# Antibody Fv variants against CopZ

The target is the copper resistance protein CopZ from Actinomycetota.

Target sequence: MQERFEVPDVSCEHCKSAIEGALRPLAGVQSALVDVDGKTTIVDYDENVIDRGAIAAVIEEEGYPVST

Starting Fv, with its heavy (HC) and light (LC) chains each numbered sequentially: VH: EVQLVESGAEVKKPGASVKVSCKASGYDFTAGSFHWVRQAPGQRLEWMGWIGRVSGATKYSQKFQDRVTITRDTSASTAYMELSSLRSEDTAIYYCARGFFLVPSGGRLYIIHAIDYWGQGTLVTVSS VL: QSALTQPASVSGSPGQSITISCTGTSSDVGSFDYLSWFQQHPGKAPKLMLYDVSNRPSGVSSRFSGSKSGNTASLTISGLQAEDEADYYCSSITSDKKAVFGGGTKLTVL

Backbone model:
Amino acid sequence: MQERFEVPDVSCEHCKSAIEGALRPLAGVQSALVDVDGKTTIVDYDENVIDRGAIAAVIEEEGYPVST
Amino acid sequence: EVQLVESGAEVKKPGASVKVSCKASGYDFTAGSFHWVRQAPGQRLEWMGWIGRVSGATKYSQKFQDRVTITRDTSASTAYMELSSLRSEDTAIYYCARGFFLVPSGGRLYIIHAIDYWGQGTLVTVSS
Amino acid sequence: QSALTQPASVSGSPGQSITISCTGTSSDVGSFDYLSWFQQHPGKAPKLMLYDVSNRPSGVSSRFSGSKSGNTASLTISGLQAEDEADYYCSSITSDKKAVFGGGTKLTVL
Repeated sequence: MQERFEVPDVSCEHCKSAIEGALRPLAGVQSALVDVDGKTTIVDYDENVIDRGAIAAVIEEEGYPVST
Repeated sequence: EVQLVESGAEVKKPGASVKVSCKASGYDFTAGSFHWVRQAPGQRLEWMGWIGRVSGATKYSQKFQDRVTITRDTSASTAYMELSSLRSEDTAIYYCARGFFLVPSGGRLYIIHAIDYWGQGTLVTVSS
Repeated sequence: QSALTQPASVSGSPGQSITISCTGTSSDVGSFDYLSWFQQHPGKAPKLMLYDVSNRPSGVSSRFSGSKSGNTASLTISGLQAEDEADYYCSSITSDKKAVFGGGTKLTVL
């Protein structure tokens, strides 16, 4: 399953590295890519292992609020 | 078994700084974040700040933001809180506590969005 | 003044049920995002009793239960025992990672 997360506070490559580094090791996350200019994170994940809410919570735990 | 072991009690003069350590064991250190909470004698719990589990992002209480620094050392499995410009009102027990914890269970990954384990507390006494 | 309001004290006799309330006074905490209850015995660190309003961690007695209605959450202790005498705190974690604690409730077992 692929989903797009709006992350308006992403502004730099450090932000990108932090978010990708927090998501990629998670069970159920197949890939994560931050677009700094687009202020988004695109995540491929197995919804039987991890849900959308948990992915959003991980991004927010790194200090980057997720817009609904 | 999850344990958070804090450094020993401190006696300080006004104007000094204190740095309290919190060594974690029994879990993957990067699976949880940390909060620092203090409790003055006979008083309520008072939140001081938080550090995230991976990037080292921090958030501080507005009351403490000019004097508190929260850090961590992943290689030592240890979180730290430093409070500067100490006053007599800073006499309190300082707790580290784990928050936001990733739990694998039944083939799924769950999140506990709670402060779930606390250190034993570090008494910091500030007196002239 | 706390954004989470608790009674200062409650009391009960062994075997009775008691309830401790926690009322949110702002929109950030009135929805009870990640509301928890902690038990604290004198000289001890707080212990998590309930999280997400009603979930018990492993090792917490089923005598402890939680609920909410509107902007008030409740901790209920059934079959009250002497060791339940302690201070009880509710807590919420806001969206910007701040933890908010209620003022605490002293439970006395008579």

Every structure here is predicted, and every effect reflects a score computed for the modelled interface, not a measurement.

## CDR-H3 and its neighbouring loops

The first variant changes HC leucine 109 to tyrosine. In the starting design, which serves as the template, this CDR-H3 leucine rests against target Leu26 and forms a backbone-to-backbone hydrogen bond with target Val49. Predicted binding is much weaker, and the change is dropped. The variant cannot be placed reliably on the target, so its contacts are unknown. A long, rigid phenol may not fit where the backbones of the two proteins come so close.

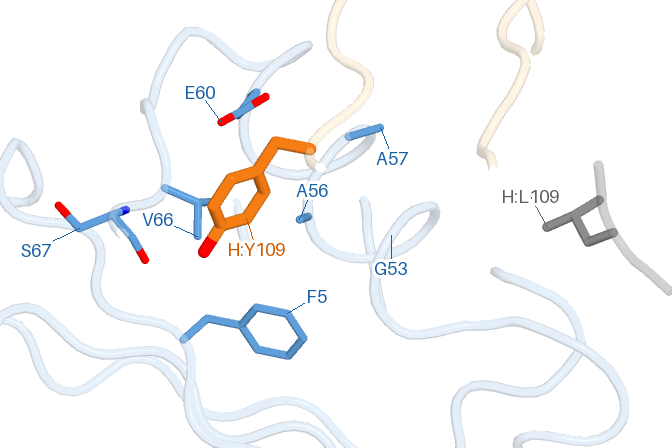
HC leucine 109 to tyrosine, overlaid on the template's pose near target Phe5, Ala56 and Glu60, with the old side chain gray, the new one orange and target residues blue. Only one of the repeated predictions is pictured each time, with dashes for its possible hydrogen bonds; the text counts only contacts that most of the models share.

Also in CDR-H3, HC leucine 102, which only grazes target Leu26 and Val58, changes to isoleucine. This variant is superior by the score and becomes the template. The isoleucine touches the same residues just as lightly. Elsewhere, HC Leu109 gains contact with target Ala27, while HC Val54 loses its packing with target Glu62 and LC Lys97 its salt bridge to target Glu61. These contacts do not clearly explain the gain.

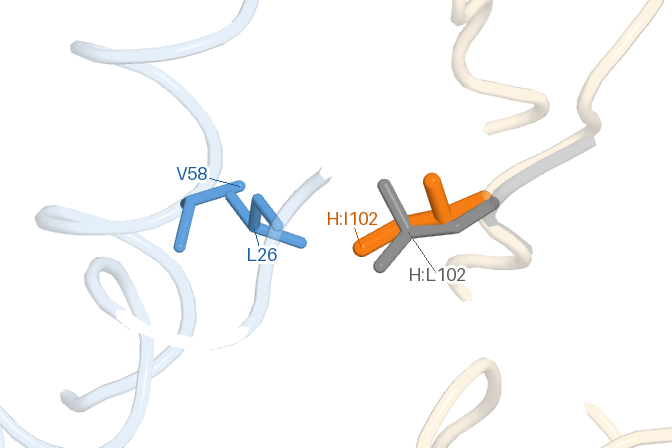
HC leucine 102 to isoleucine, beside target Leu26 and Val58.

The next variant combines HC glycine 52 to serine, HC leucine 109 to isoleucine and LC lysine 97 to arginine. The glycine, in CDR-H2, hardly reaches target Glu61, and the lysine, in CDR-L3, lies against that same glutamate. The leucine contacts target Leu26, Ala27 and the Val49 backbone. Together the changes are predicted to boost binding, and all three enter the template.

HC Ser52 now meets target Glu61 and Glu62, hydrogen bonding to the latter, and LC Arg97 forms a salt bridge with target Glu60. HC Ile109 keeps the backbone bond and sits against target Ala27 and Ile50, while HC Ile102 settles onto target Leu26. HC Val54 regains its contact with target Glu62 and adds a backbone hydrogen bond to it. Better polar pairing and snugger nonpolar packing could both contribute, but no single change can take the credit.

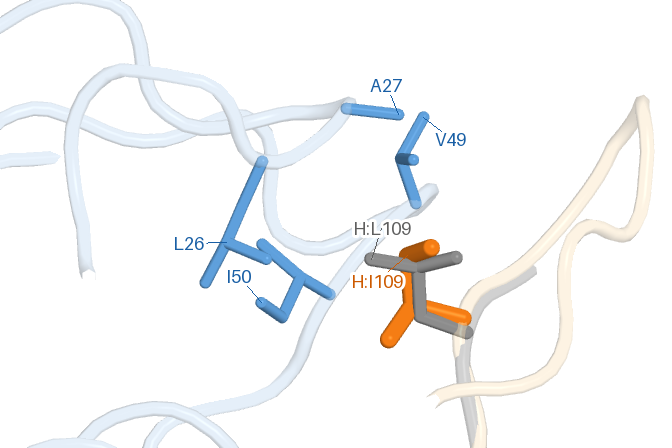
HC leucine 109 to isoleucine, with target Leu26, Ala27, Val49 and Ile50.

HC phenylalanine 100 to asparagine alters a CDR-H3 residue that covers Ala57, Val58 and Glu61 on a target helix. The result is far inferior by the score, so the phenylalanine stays. Asparagine touches and hydrogen bonds to target Glu61 but leaves Ala57 and Val58, and CDR-H2 loses some of its hold on Glu61. New salt bridges, from HC Arg108 to target Asp51 and from LC Arg97 to target Glu61, do not compensate. Burying this nonpolar patch probably matters more than the added polar contacts.

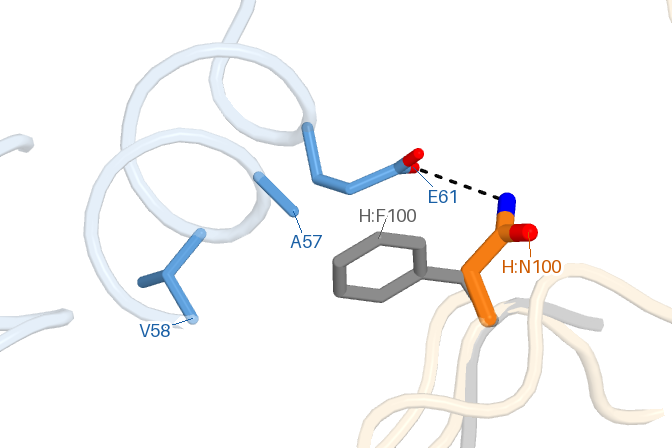
HC phenylalanine 100 to asparagine, facing target Ala57, Val58 and Glu61.

## CDR-H2 and the surrounding surface

In CDR-H2, HC arginine 53 changes to asparagine. The arginine's side chain hydrogen bonds to the backbone of target Ala22 and lies along target Glu61, to which its own backbone also bonds. Predicted binding falls sharply, and the template is unchanged. No dependable binding arrangement emerges. Asparagine is probably too short to span the two target helices, and it lacks the positive charge that suits this acidic surface.

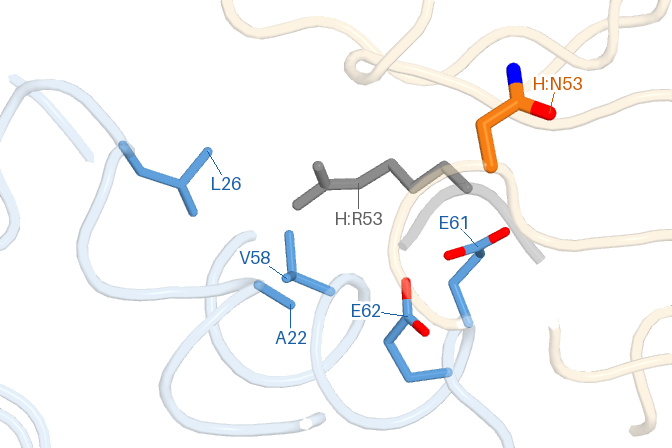
HC arginine 53 to asparagine, overlaid on the template's pose near target Ala22, Glu61 and Glu62.

Another variant joins HC serine 52 to asparagine with two CDR-H3 changes, HC glycine 107 to tryptophan and HC arginine 108 to valine. The serine contacts target Glu61 and hydrogen bonds to Glu62. The glycine skims target Asn48 and Val49, while the arginine leans on both and bonds to the backbone of target Glu47 and Asn48. The set is predicted to diminish binding greatly and is discarded. Its placement is too uncertain to read. Valine cannot make the arginine's hydrogen bonds, and either larger side chain might crowd the interface, but these effects cannot be separated.

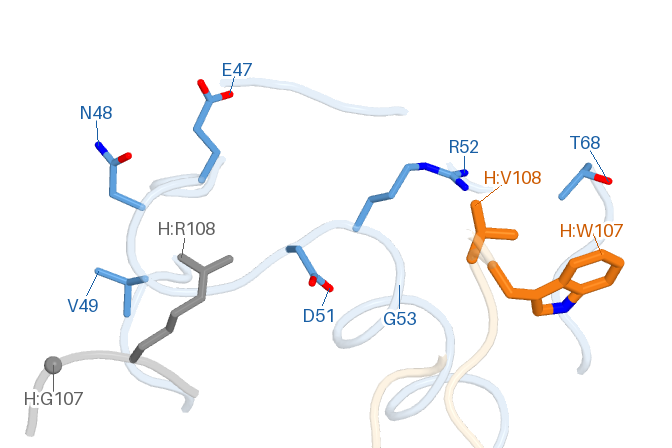
HC arginine 108 to valine and HC glycine 107 to tryptophan, overlaid on the template's pose near target Glu47, Asn48, Val49 and Asp51.

HC valine 54 to tyrosine replaces a CDR-H2 residue that touches target Ala22 and Glu62 and hydrogen bonds to Glu62 through its backbone. Predicted binding is stronger, and the tyrosine joins the template. The backbone bond survives, and the ring spreads over target Ala18, Gly21 and Ala22. Such small residues leave a shallow, exposed helix face, which a flat aromatic ring likely covers better than valine does.

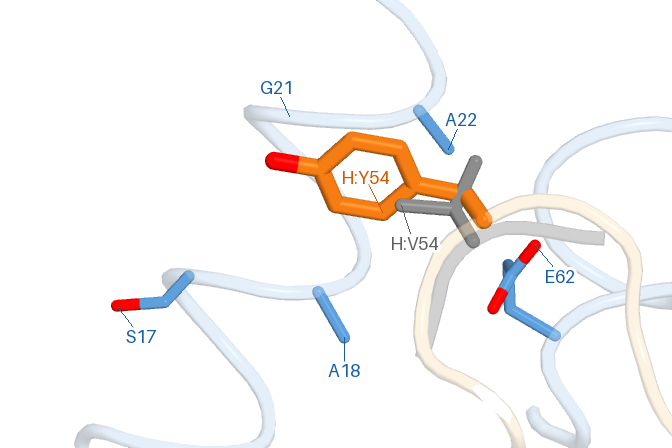
HC valine 54 to tyrosine, with target Ala18, Gly21, Ala22 and Glu62.

HC serine 33 to threonine, HC arginine 53 to histidine and HC alanine 57 to glycine come as a group. The serine, in CDR-H1, is in marginal contact with target Glu61, as is the CDR-H2 alanine with target Glu62. The arginine links target Ala22 and Glu61. By the score this variant is far inferior, and none of it is kept. The prediction finds no trustworthy position for the Fv. Given the asparagine result, losing the arginine is a plausible cause, though the other changes may contribute.

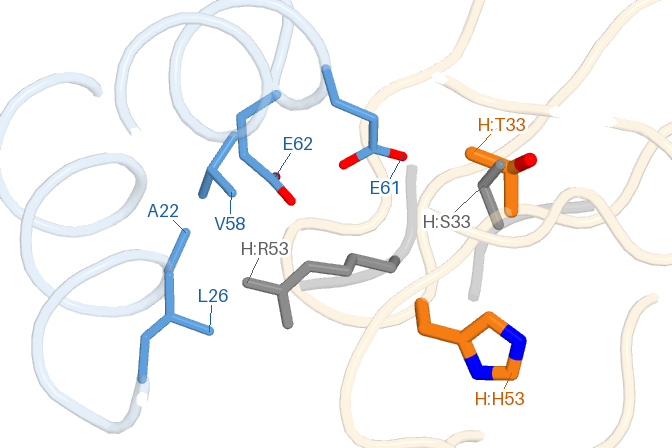
HC arginine 53 to histidine and HC serine 33 to threonine, overlaid on the template's pose near target Ala22, Glu61 and Glu62.

Within CDR-H2, one variant carries HC arginine 53 to glycine, HC tyrosine 54 to arginine and HC alanine 57 to tryptophan. The old residues respectively link target Ala22 to Glu61, cover the helix face around target Gly21, and brush target Glu62. Predicted binding is far weaker, so the template stands. The complex is again poorly defined. An arginine one position along apparently does not rescue the loop, although the lost ring and the bulky tryptophan confound that reading.

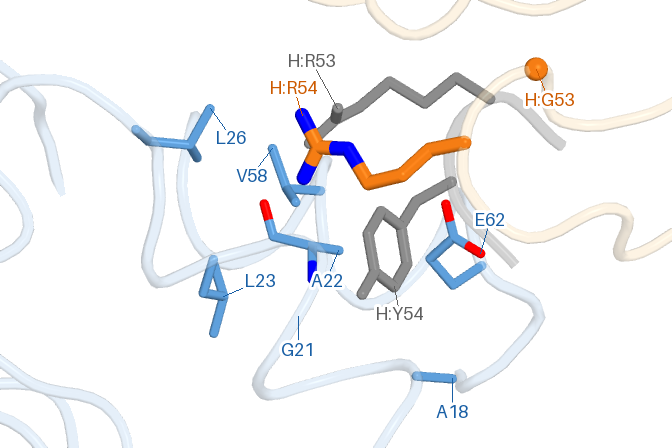
HC tyrosine 54 to arginine and HC arginine 53 to glycine, overlaid on the template's pose near target Ala18, Gly21, Ala22 and Glu62.

HC serine 52 to tryptophan acts alone on the residue tucked against target Glu61 and Glu62, where it hydrogen bonds to Glu62. The change is predicted to diminish binding severely and is set aside. No credible complex results. Both glycine and serine are accommodated here, which suggests a space too tight for an indole.

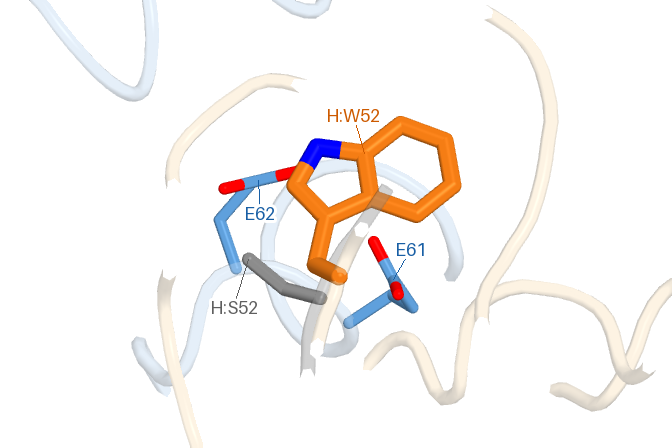
HC serine 52 to tryptophan, overlaid on the template's pose beside target Glu61 and Glu62.

## Around the target's Ala54 to Glu62 helix

HC serine 33 to leucine accompanies HC isoleucine 102 to phenylalanine and HC isoleucine 111 to leucine. The serine sits at the fringe of target Glu61, while the two CDR-H3 isoleucines rest on target Leu26 and Ala54, respectively. The combination is far inferior by the score and is not carried forward. Its contacts cannot be assigned with confidence. All the new side chains are hydrophobic, so a poor fit in size or shape is possible, but the responsible change is unknown.

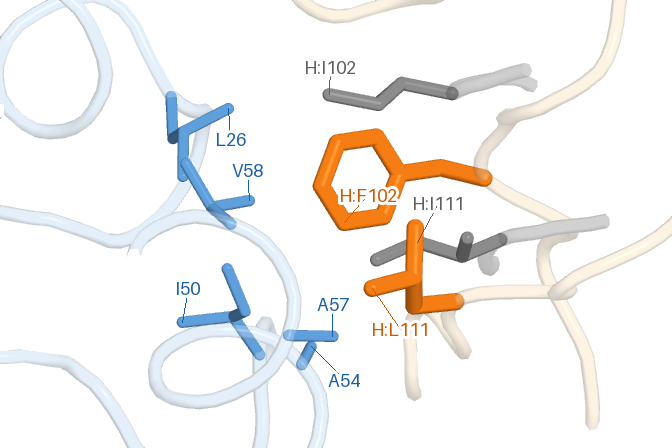
HC isoleucine 111 to leucine and HC isoleucine 102 to phenylalanine, with target Leu26, Ile50, Ala54 and Val58.

HC serine 33 to arginine tests that same light contact with target Glu61 in isolation. Predicted binding is much weaker, and the serine remains. The Fv has no well-defined placement, despite a positive charge that could in principle pair with the glutamate. HC Trp50, HC Ser52 and HC Phe100 already surround target Glu61, so there may be no room for a long side chain.

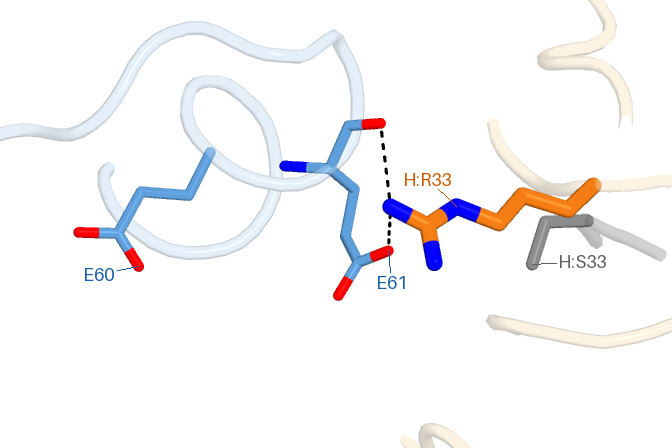
HC serine 33 to arginine, near target Glu60 and Glu61.

HC phenylalanine 100 to threonine returns to the ring lying across target Ala57, Val58 and Glu61. The score ranks this variant far inferior, leaving the template as it is. Threonine touches and hydrogen bonds to target Glu61, and HC Ser33 gains a bond to it too, while HC Arg53 stops packing against it. As with asparagine, the contacts with target Ala57 and Val58 disappear, which again points to lost nonpolar coverage.

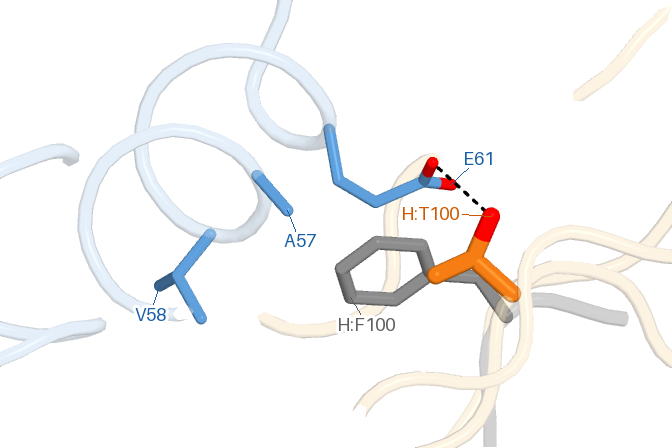
HC phenylalanine 100 to threonine, facing target Ala57, Val58 and Glu61.

## Contacts at the target's Glu47 loop and Ala22

HC arginine 108 changes to leucine. In the current template, the arginine hydrogen bonds to the backbone of target Glu47 and Asn48, touches Val49 and forms a salt bridge with Asp51. This change is predicted to diminish binding greatly and is not retained. Leucine preserves only the contact with target Val49. The arginine's value therefore seems to lie in its guanidinium group, which can serve backbone carbonyls and a carboxylate at once.

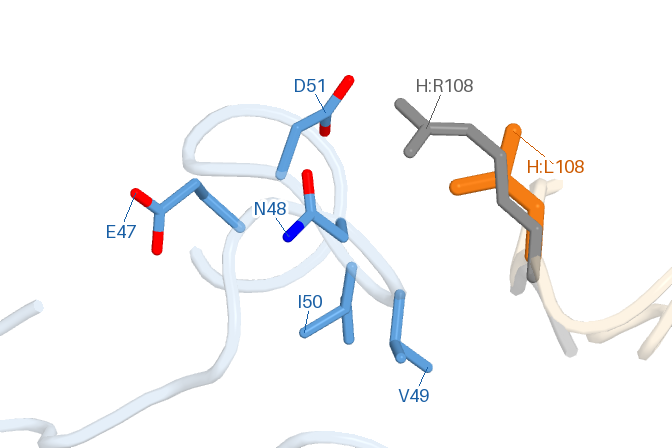
HC arginine 108 to leucine, along the target loop from Glu47 to Asp51.

HC arginine 53 to proline affects both the side-chain bond to target Ala22 and the backbone bond to target Glu61. Predicted binding is far weaker, and the arginine stays. The variant yields no reliable geometry. Proline lacks arginine's reach and charge, has no backbone NH to donate, and may also distort CDR-H2.

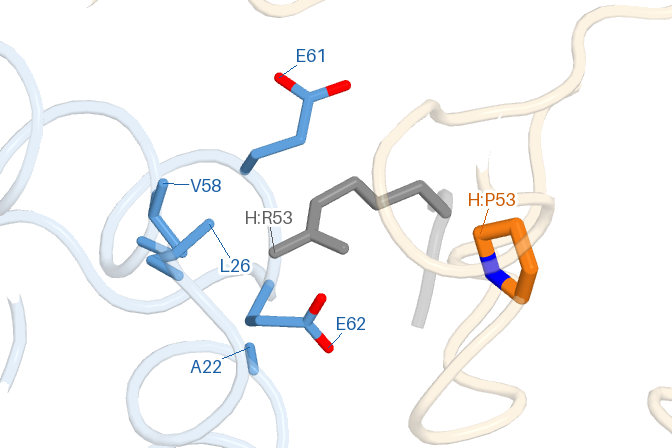
HC arginine 53 to proline, overlaid on the template's pose near target Ala22, Glu61 and Glu62.

HC arginine 53 to tyrosine puts an aromatic side chain at the same link between target Ala22 and Glu61. It is far inferior by the score and is rejected. Here too the binding mode is unresolved. Tyrosine is large and can donate a hydrogen bond, so those properties appear insufficient. Across the replacements at this position, the common loss is a long, flexible, positively charged side chain.

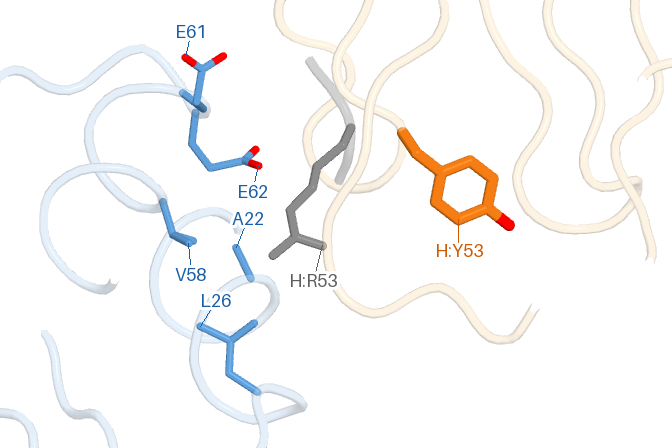
HC arginine 53 to tyrosine, overlaid on the template's pose near target Ala22, Val58 and Glu61.

## The resulting design

The best design carries HC Ser52, HC Tyr54, HC Ile102, HC Ile109 and LC Arg97. Its interface is modelled with confidence, and its predicted binding is much stronger than that of the starting Fv.

Final Fv: VH: EVQLVESGAEVKKPGASVKVSCKASGYDFTAGSFHWVRQAPGQRLEWMGWISRYSGATKYSQKFQDRVTITRDTSASTAYMELSSLRSEDTAIYYCARGFFIVPSGGRIYIIHAIDYWGQGTLVTVSS VL: QSALTQPASVSGSPGQSITISCTGTSSDVGSFDYLSWFQQHPGKAPKLMLYDVSNRPSGVSSRFSGSKSGNTASLTISGLQAEDEADYYCSSITSDRKAVFGGGTKLTVL

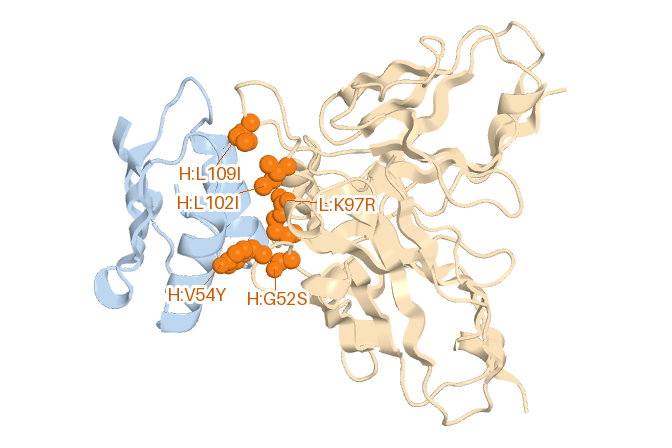
The whole final complex, with the target pale blue, the binder pale orange and side chains that differ from the start as orange spheres.

## What CopZ wants from a binder

The predictions favor aromatic rings over the target's exposed helix faces: HC Phe100 on Ala57 and Val58, and HC Tyr54 on Ala18, Gly21 and Ala22. They also favor arginines that reach the target's backbone near acidic residues, with HC Arg53 at Ala22 and HC Arg108 at Glu47, Asn48 and Asp51.

Around target Glu61 and Glu62, the favored design uses the small hydroxyl side chains of HC Ser52 and HC Ser55, CDR-H2 backbone hydrogen bonds and packing from HC Trp50. Branched aliphatic residues at HC 102, 109 and 111 cover target Leu26, Ala27, Ile50 and Ala54, with HC 109 also pairing with the Val49 backbone. LC Arg97 is less certain, since it is never tested alone and ends up touching target Glu60 without a salt bridge.

The predictions argue against bulky side chains at HC 33, 52 and 109, against replacing HC Arg53 or HC Arg108, and against trading the ring at HC 100 for a small polar group, even one that gains a hydrogen bond.